Client: What surface of the target does this nanobody cover?

Consultant: A largely hydrophobic patch of the bacterial UPF0235 protein COU90_02235, where a helix end meets neighbouring strands and the C-terminal tail. All structures and binding outcomes here are computed, with rankings from a model's interface score, and none is measured.

Client: The target sequence is: MKVTVRVKPNAKHPGVVEHDDKSLDVSVHASPHEGEANKELIELLADYFEVSKSSIEIVGGHASRRKVVEISLWQKR

The starting nanobody, numbered sequentially, is: QVQLVESGGGLVQPGGSLRLSCAASGFNFSRAYMTWVRQAPGKGPEWIAVIFGGLIATRTDSTKGRFTISRDNAKNTLYLQMTSLKPEDTALYYCAKLRRRGSILELQYRGPGTQVTVSS

Folding the sequences together gives this model.
């Protein structure tokens, strides 16, 4: 399952909100530094989807506030 | 305590449309992974799509673009809108609550199903 995520760094209240267009707005505590924000993004998404962190992969926009994330829901084989 | 009750099945002509409903109770519906599964005679179960919140993962390619899964959290109801129905869509359709088990989703609870028959 692929979703578009809009990352909001430096947030006081981290969380995940589903937008009307089915993208996710994800507020992170981390600064906009790519490595820290992406790490927190994966943790928040894993909690939101109730899956392991290994089920969450950023597949596009690693350096962008707008990212494409893949959530693995089942084994491919 | 968990209950899933499907409705809206019936006999329909090829090219027709149906909307299936699944009334859910006994669990936190808004935070559940839900699916529609169909079972045709002599075939294994076929997961149509998985929904979580408003996010959809299509599982069965042959129904893509014709079948739409949706949910109404205020009514604790799951829907399957079916269009352009074909004789090969004839099956027992049931809704299911999934659970996460390690890296996979598996069927936890299912309803008794509603029969859909597509025939001239």
């Amino acid at each position: 399952m692929k979703v578009t995520v809009r990352v909001k760094p430096n947030a006081k209240h981290p969380g995940v909100v589903e937008h009307d267009d089915k993208s996710l707005d994800v507020s992170v505590h981390a600064s906009p530094h790519e490595g820290e924000a992406n790490k927190e993004l994966i943790e928040l998404l894993a909690d939101y989807f109730e899956v392991s962190k290994s089920s969450i992969e950023i597949v596009g926009g690693h350096a962008s506030r707008r990212k494409v994330v893949e959530i693995s829901l089942w084994q491919k084989r | 305590q968990v209950q899933l009750v499907e409705s809206g099945g019936g006999l329909v002509q090829p090219g027709g449309s149906l909307r299936l409903s699944c009334a859910a109770s006994g669990f936190n519906f808004s935070r559940a992974y839900m699916t529609w599964v169909r079972q045709a005679p002599g075939k294994g179960p076929e997961w149509i799509a998985v929904i979580f919140g408003g996010l959809i993962a299509t599982r069965t390619d042959s129904t893509k673009g014709r079948f739409t899964i949706s949910r109404d959290n205020a009514k604790n109801t799951l829907y399957l809108q079916m269009t352009s129905l074909k004789p090969e869509d004839t099956a027992l359709y049931y809704c299911a609550k999934l659970r996460r088990r390690g890296s996979i989703l598996e069927l936890q609870y299912r309803g008794p199903g509603t029969q859909v028959t597509v025939s001239s």

Binder Arg100, in CDR3, rests against target Val51 and hydrogen-bonds to Ser55. What does Arg100Asn do?

Consultant: Computed binding goes up sharply, and this mutant becomes the reference. Asn100 hydrogen-bonds to the backbone of target Phe49 and Glu50, while binder Ser103 now meets target Val51. A shorter side chain probably lets the loop settle closer.

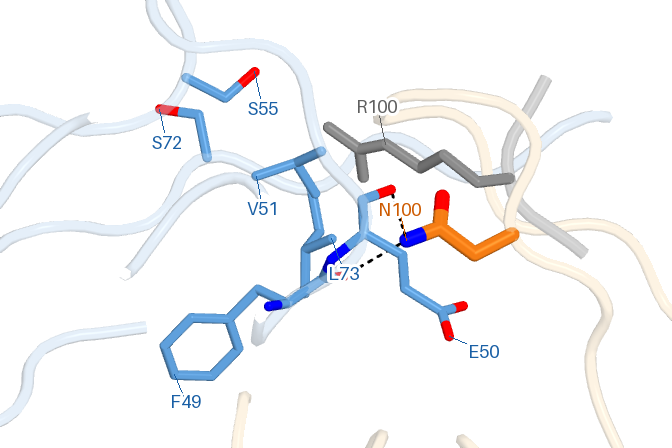
Arg100Asn near target Phe49, Glu50 and Val51, with the old side chain gray, the new orange and the target blue. In every panel, a dashed line is a polar contact in that particular model; only those that persist from model to model count as bonds in the text.

Client: Binder Arg31 bonds to target Tyr48's backbone, and binder Gly54's backbone to target Glu18. What about Arg31Tyr with Gly54Lys?

Consultant: Predicted affinity is much lower. No reliable pose emerges, so the contacts cannot say why.

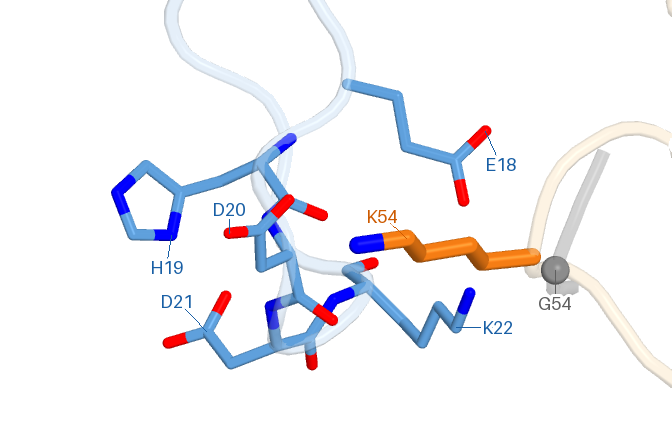
Gly54Lys laid onto the reference pose, near target Glu18 and Lys22.

Client: And Arg31His, Gly102Arg and Leu105Thr? Binder Gly102 has no steady partner, while Leu105 touches target Leu73 and pairs backbones with Trp74 and Lys76.

Consultant: That mutant is far inferior by the score, with no dependable pose. Threonine may cover target Leu73 poorly, but the mutations cannot be separated.

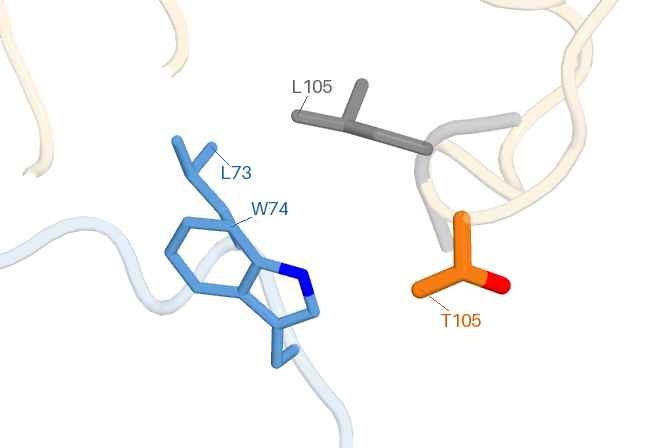
Leu105Thr beside target Leu73 and Trp74.

Client: Binder Tyr33 bonds to target Phe49's backbone and touches Leu73; binder Gly53 grazes target Glu18. How does Tyr33Gly with Gly53Glu fare?

Consultant: It is far less likely to bind, by the model, and its placement is uncertain. Losing the ring could leave a cavity, and glutamate could repel target Glu18.

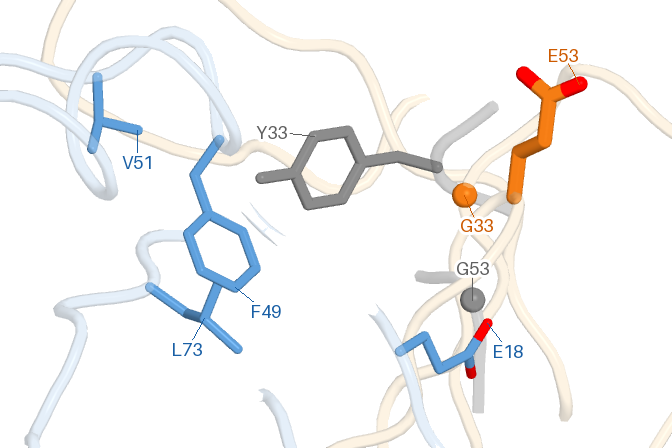
Tyr33Gly and Gly53Glu with target Glu18, Phe49 and Leu73.

Client: Binder Ser103 touches target Val51, bonds to Ser55 and pairs backbones with Trp74. What of Ser103Leu with Gly102Val?

Consultant: Computed binding drops steeply, leaving no trustworthy pose. This turn may lack room for two larger side chains.

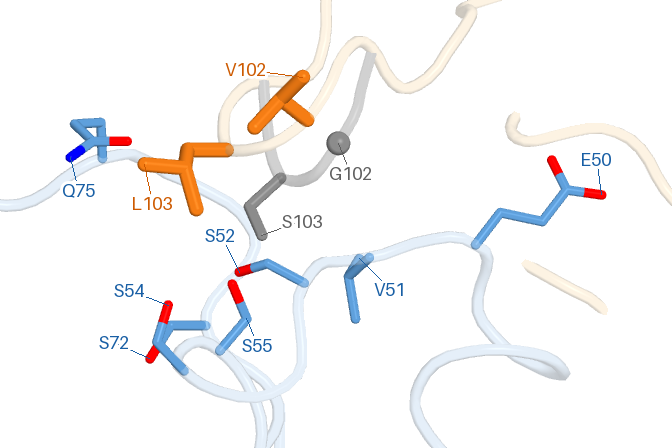
Ser103Leu and Gly102Val near target Val51, Ser52 and Ser55.

Client: Suppose Gly54Asn and Ser103Asp change the partners of target Glu18 and Ser55?

Consultant: Predicted affinity is far lower. Asn54 keeps its backbone bond and reaches target Lys22. Asp103 bonds to target Ser52 and Ser55 but loses the Trp74 pairing, perhaps a poor exchange.

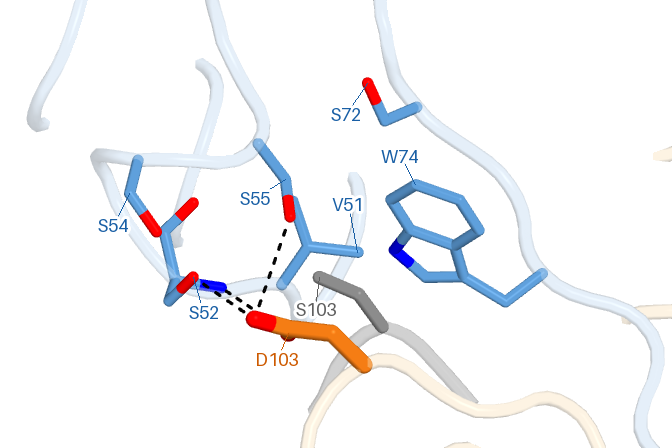
Ser103Asp with target Ser52, Ser55 and Trp74.

Client: Binder Ile104 lies against target Lys76. What happens with Arg31Lys, Ser103Asn and Ile104Asp?

Consultant: By the score, the result is greatly inferior. Lys31 holds no steady contact, Asn103 pairs with target Gln75 instead of Trp74, and Asp104 only brushes the tail. Binder Leu105 also loses its Trp74 bond, suggesting that the backbone pairing slips.

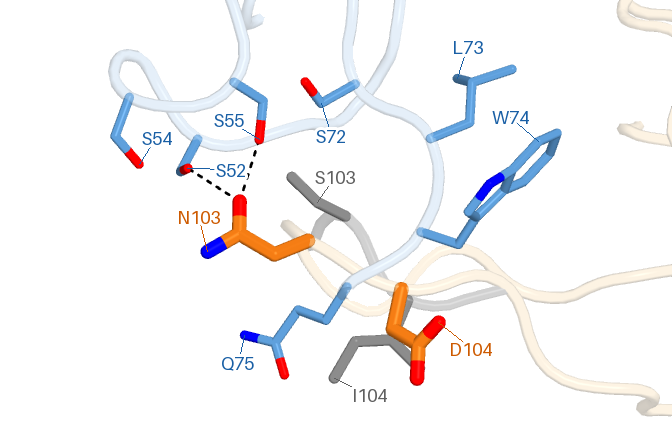
Ser103Asn and Ile104Asp near target Ser55, Trp74 and Gln75.

Client: And Arg31Met with Gly102Tyr, replacing target Tyr48's partner and the uncontacted glycine?

Consultant: Binding is much less likely, by the model, and no pose is convincing. Methionine cannot make arginine's side-chain hydrogen bond, and tyrosine may crowd the loop.

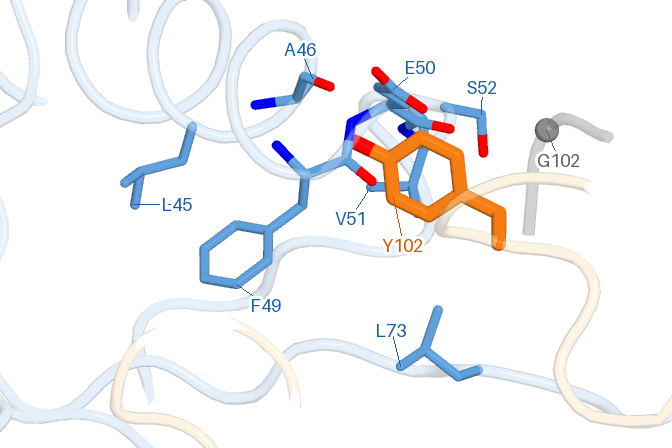
Gly102Tyr laid onto the reference pose, near target Glu50 and Val51.

Client: Binder Phe52 sits against target Tyr48 and Phe49, while binder Thr58 has no steady contact. What about Phe52His with Thr58Tyr?

Consultant: Computed binding goes down. His52 keeps both aromatic neighbours and Tyr58 reaches target Gln75, but binder Leu55 loses target Met1. Histidine is probably too polar for this patch.

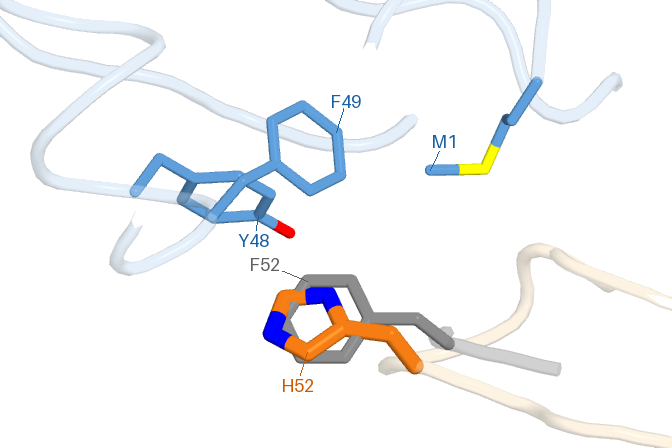
Phe52His with target Met1, Tyr48 and Phe49.

Client: Binder Arg59 bonds to target Leu73's backbone. How do Arg59Ile, Ser103Val and Leu105Trp do together?

Consultant: They give much lower predicted affinity, and the pose shifts. Ile59 meets target Trp74, Val103 meets target Gln75, and Trp105 spreads over target Val51, Leu73 and Trp74. That packing apparently cannot replace the backbone pairing lost at binder positions 103 and 105.

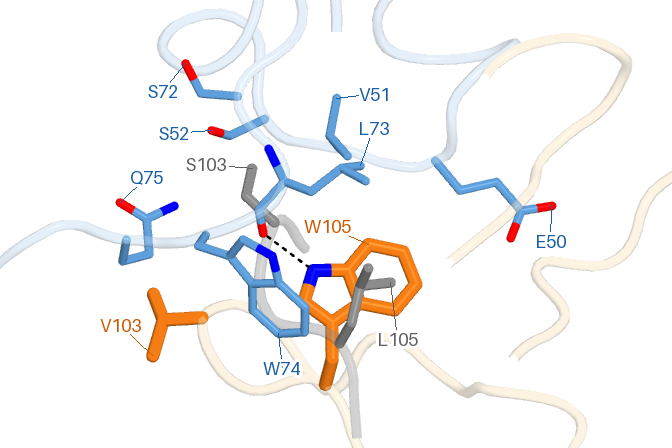
Leu105Trp and Ser103Val near target Val51, Leu73, Trp74 and Gln75.

Client: What if Ser103Val comes with Gly53Arg, beside target Glu18?

Consultant: The pair is inferior by the score. Arg53 reaches target Tyr48, but binder Arg31 loses its bond there, and Val103 merely skims the target's serines. Lost hydrogen bonds are a plausible cost.

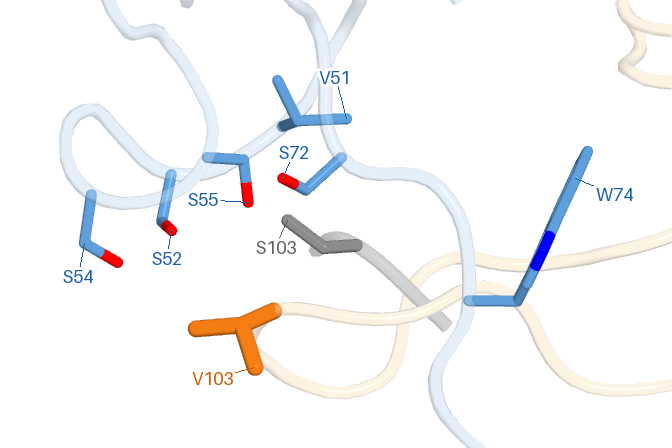
Ser103Val near target Ser52, Ser54, Ser55 and Ser72.

Client: And Phe52His alone, against target Tyr48 and Phe49?

Consultant: Computed binding falls a long way, with no reliable pose. This isolates phenylalanine's importance, probably as a hydrophobic ring, and hints that Thr58Tyr cushions the loss in the earlier pair.

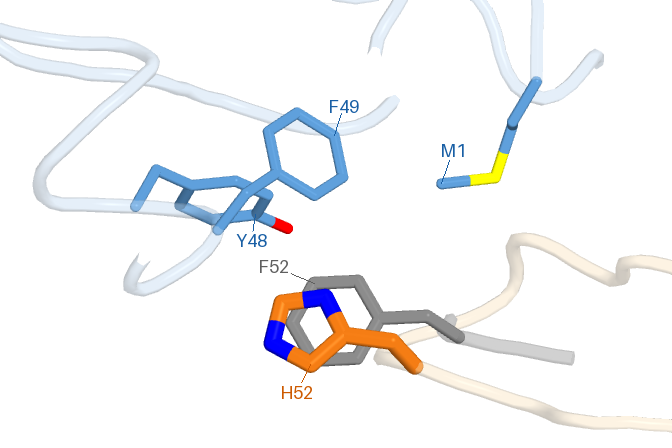
Phe52His beside target Tyr48 and Phe49.

Client: What about Arg31Phe with Gly54Ala, at the bonds to target Tyr48 and Glu18?

Consultant: This mutant is much less likely to bind, by the model, and cannot be placed confidently. Phenylalanine's side chain donates no hydrogen bond, and binder position 54 may need glycine's flexibility.

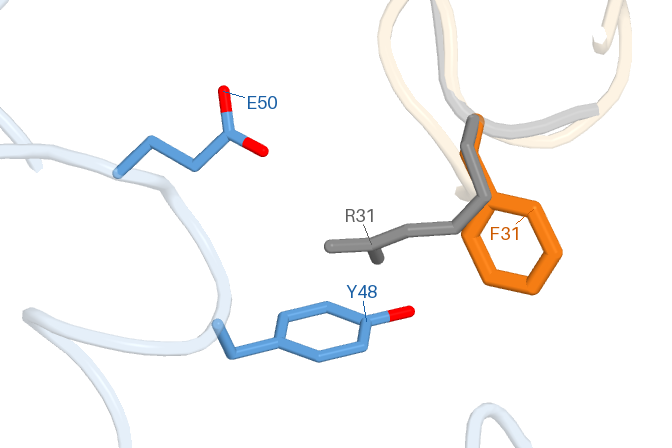
Arg31Phe laid onto the reference pose, near target Tyr48 and Glu50.

Client: Binder Ala57 touches target Met1, and binder Arg101 has no steady partner. What do Ala57Val, Arg101Ser and Ser103Asn give?

Consultant: Predicted affinity is higher, and all three enter the reference. Val57 spans target Met1 and Leu73, while Ser101 stays free. Asn103 bonds to target Ser72's backbone, touches Leu73 and keeps the Trp74 pairing. Valine's added hydrophobic reach may help, though it is not isolated.

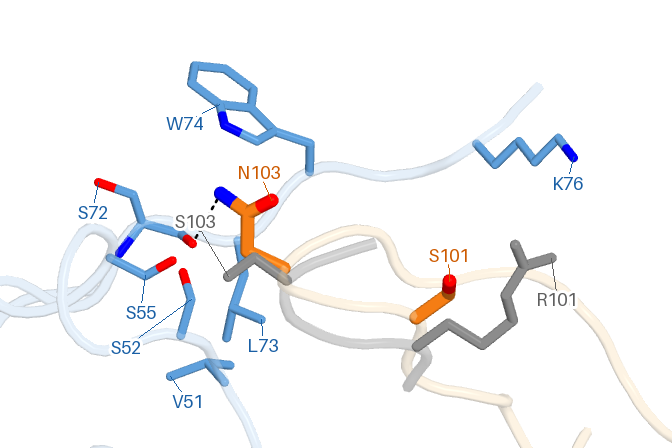
Ser103Asn and Arg101Ser near target Ser72, Leu73 and Trp74.

Client: Binder Gly102 now grazes target Glu50 and Val51. And Gly102Asp?

Consultant: Computed binding goes down. Asp102 finds no steady partner, and although binder Asn103 gains a bond to target Ser52, binder Val57 loses target Leu73. Repulsion from target Glu50 or a stiffer turn could be responsible.

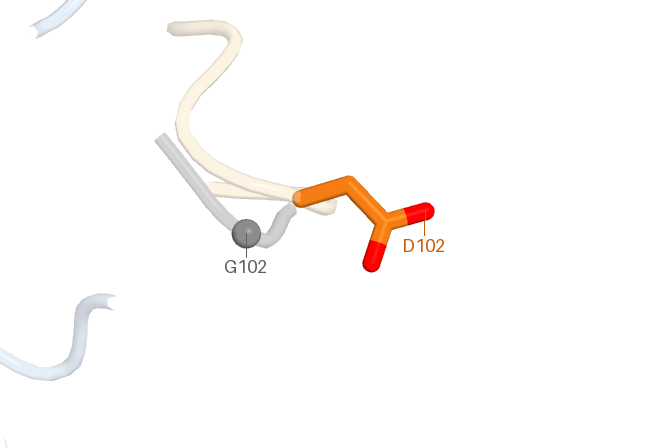
Gly102Asp, with no target residue close enough to draw.

Client: Binder Arg31 now also forms a salt bridge with target Glu50, and binder Tyr33 still bonds to target Phe49. What about Arg31Glu, Tyr33Trp and Gly54Tyr?

Consultant: The combination is far inferior by the score. Glu31 loses contact, plausibly repelled by target Glu50. Trp33 lies against target Phe49 and Leu73 without the hydrogen bond, while Tyr54 keeps the backbone bond to target Glu18.

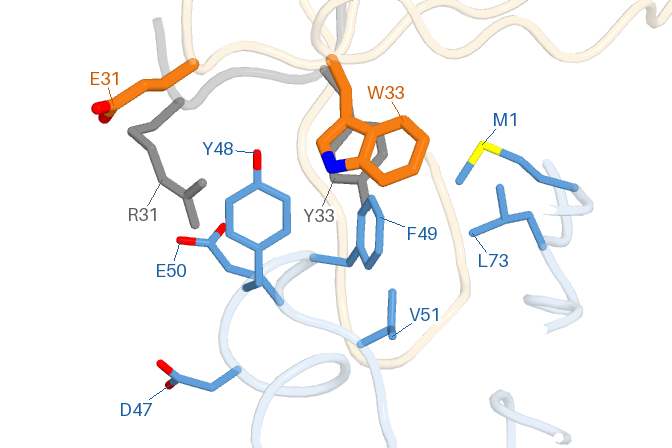
Tyr33Trp and Arg31Glu with target Tyr48, Phe49, Glu50 and Leu73.

Client: Binder Asn103 contacts target Ser72, Leu73 and Trp74. What does reverting it, Asn103Ser, do?

Consultant: Predicted affinity is essentially unchanged, so the reference stays. Serine regains target Val51 and Ser55 and keeps the Trp74 pairing. The earlier gain therefore probably comes from Ala57Val, Arg101Ser or both.

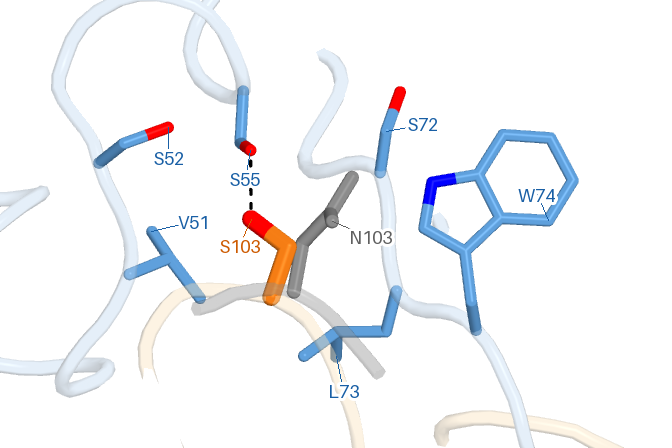
Asn103Ser with target Val51, Ser55 and Trp74.

Client: Binder Asn100 bonds to the backbone of target Phe49 and Glu50. What if Asn100Val accompanies Asn103Ser?

Consultant: That mutant is superior by the score and becomes the reference. Val100 only brushes target Glu50, Val51 and Leu73. Binder Ser103 keeps its pairing, and Ile104 gains contact with target Trp74. Since Asn103Ser alone is neutral, valine seems responsible, though its sparse contacts do not explain why.

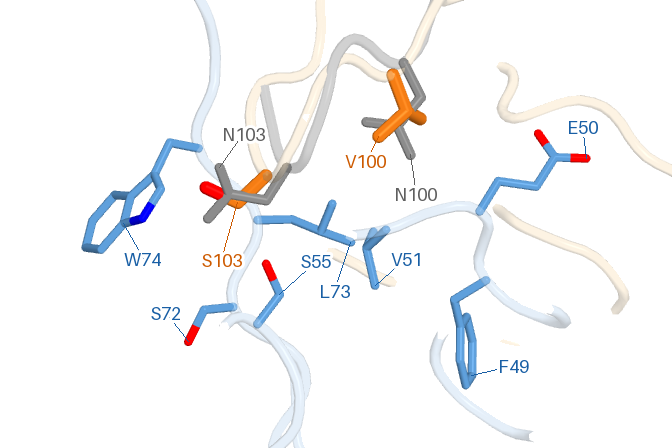
Asn103Ser and Asn100Val near target Glu50, Val51, Leu73 and Trp74.

Client: Binder Phe52 still meets target Tyr48 and Phe49, and binder Ser103 pairs with target Trp74. How about Phe52His with Ser103Asp?

Consultant: Computed binding goes down heavily. His52 keeps its neighbours and Asp103 adds bonds to target Ser52 and Ser55, but binder Arg31 loses its bond to target Tyr48, and binder Val57 leaves target Leu73. Extra polar contacts apparently cannot offset a weakened hydrophobic centre.

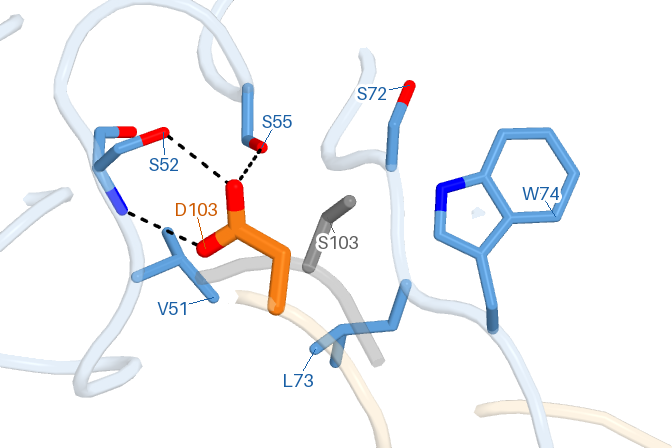
Ser103Asp with target Val51, Ser52, Ser55 and Trp74.

Client: Which design comes out best overall?

Consultant: The one carrying Ala57Val, Arg100Val and Arg101Ser relative to the start. Its predicted affinity is far higher than the start's, and its interface is confidently modelled.

Its sequence is: QVQLVESGGGLVQPGGSLRLSCAASGFNFSRAYMTWVRQAPGKGPEWIAVIFGGLIVTRTDSTKGRFTISRDNAKNTLYLQMTSLKPEDTALYYCAKLRVSGSILELQYRGPGTQVTVSS

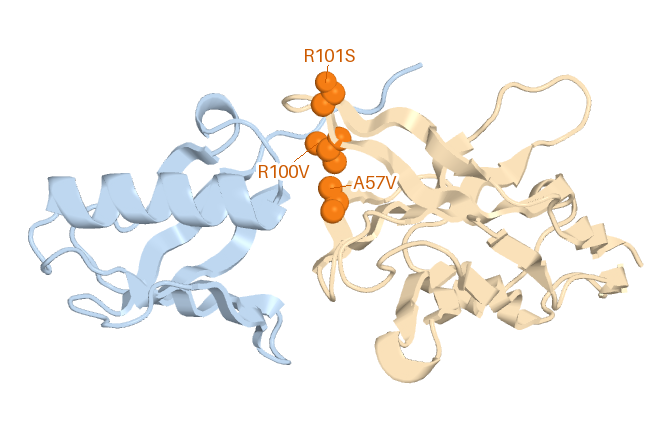
The final complex, with the target pale blue, the binder pale orange and side chains that differ from the start as orange spheres.

Client: So what does this target want from a binder?

Consultant: The predictions favor hydrophobic CDR2 side chains: binder Phe52 against target Tyr48 and Phe49, binder Leu55 over target Met1, Val3 and Phe49, and binder Val57 between target Met1 and Leu73. Beside them, binder Arg31 and Tyr33 hydrogen-bond to the backbone at the helix end, with arginine also matching target Glu50's charge.

In CDR3, they favor backbone pairing with target Trp74 and Lys76, supported by serine or asparagine at binder position 103 and hydrophobic Ile104 and Leu105. Binder Glu106 adds a salt bridge to target Lys76, and binder position 100 does best compact and uncharged.

They disfavor histidine at binder position 52, aspartate at 102, and trading the tail's backbone pairing for more side-chain contacts. Keeping binder Arg31, Tyr33, Gly53 and Gly54 also looks prudent, although that evidence comes only from combined mutations.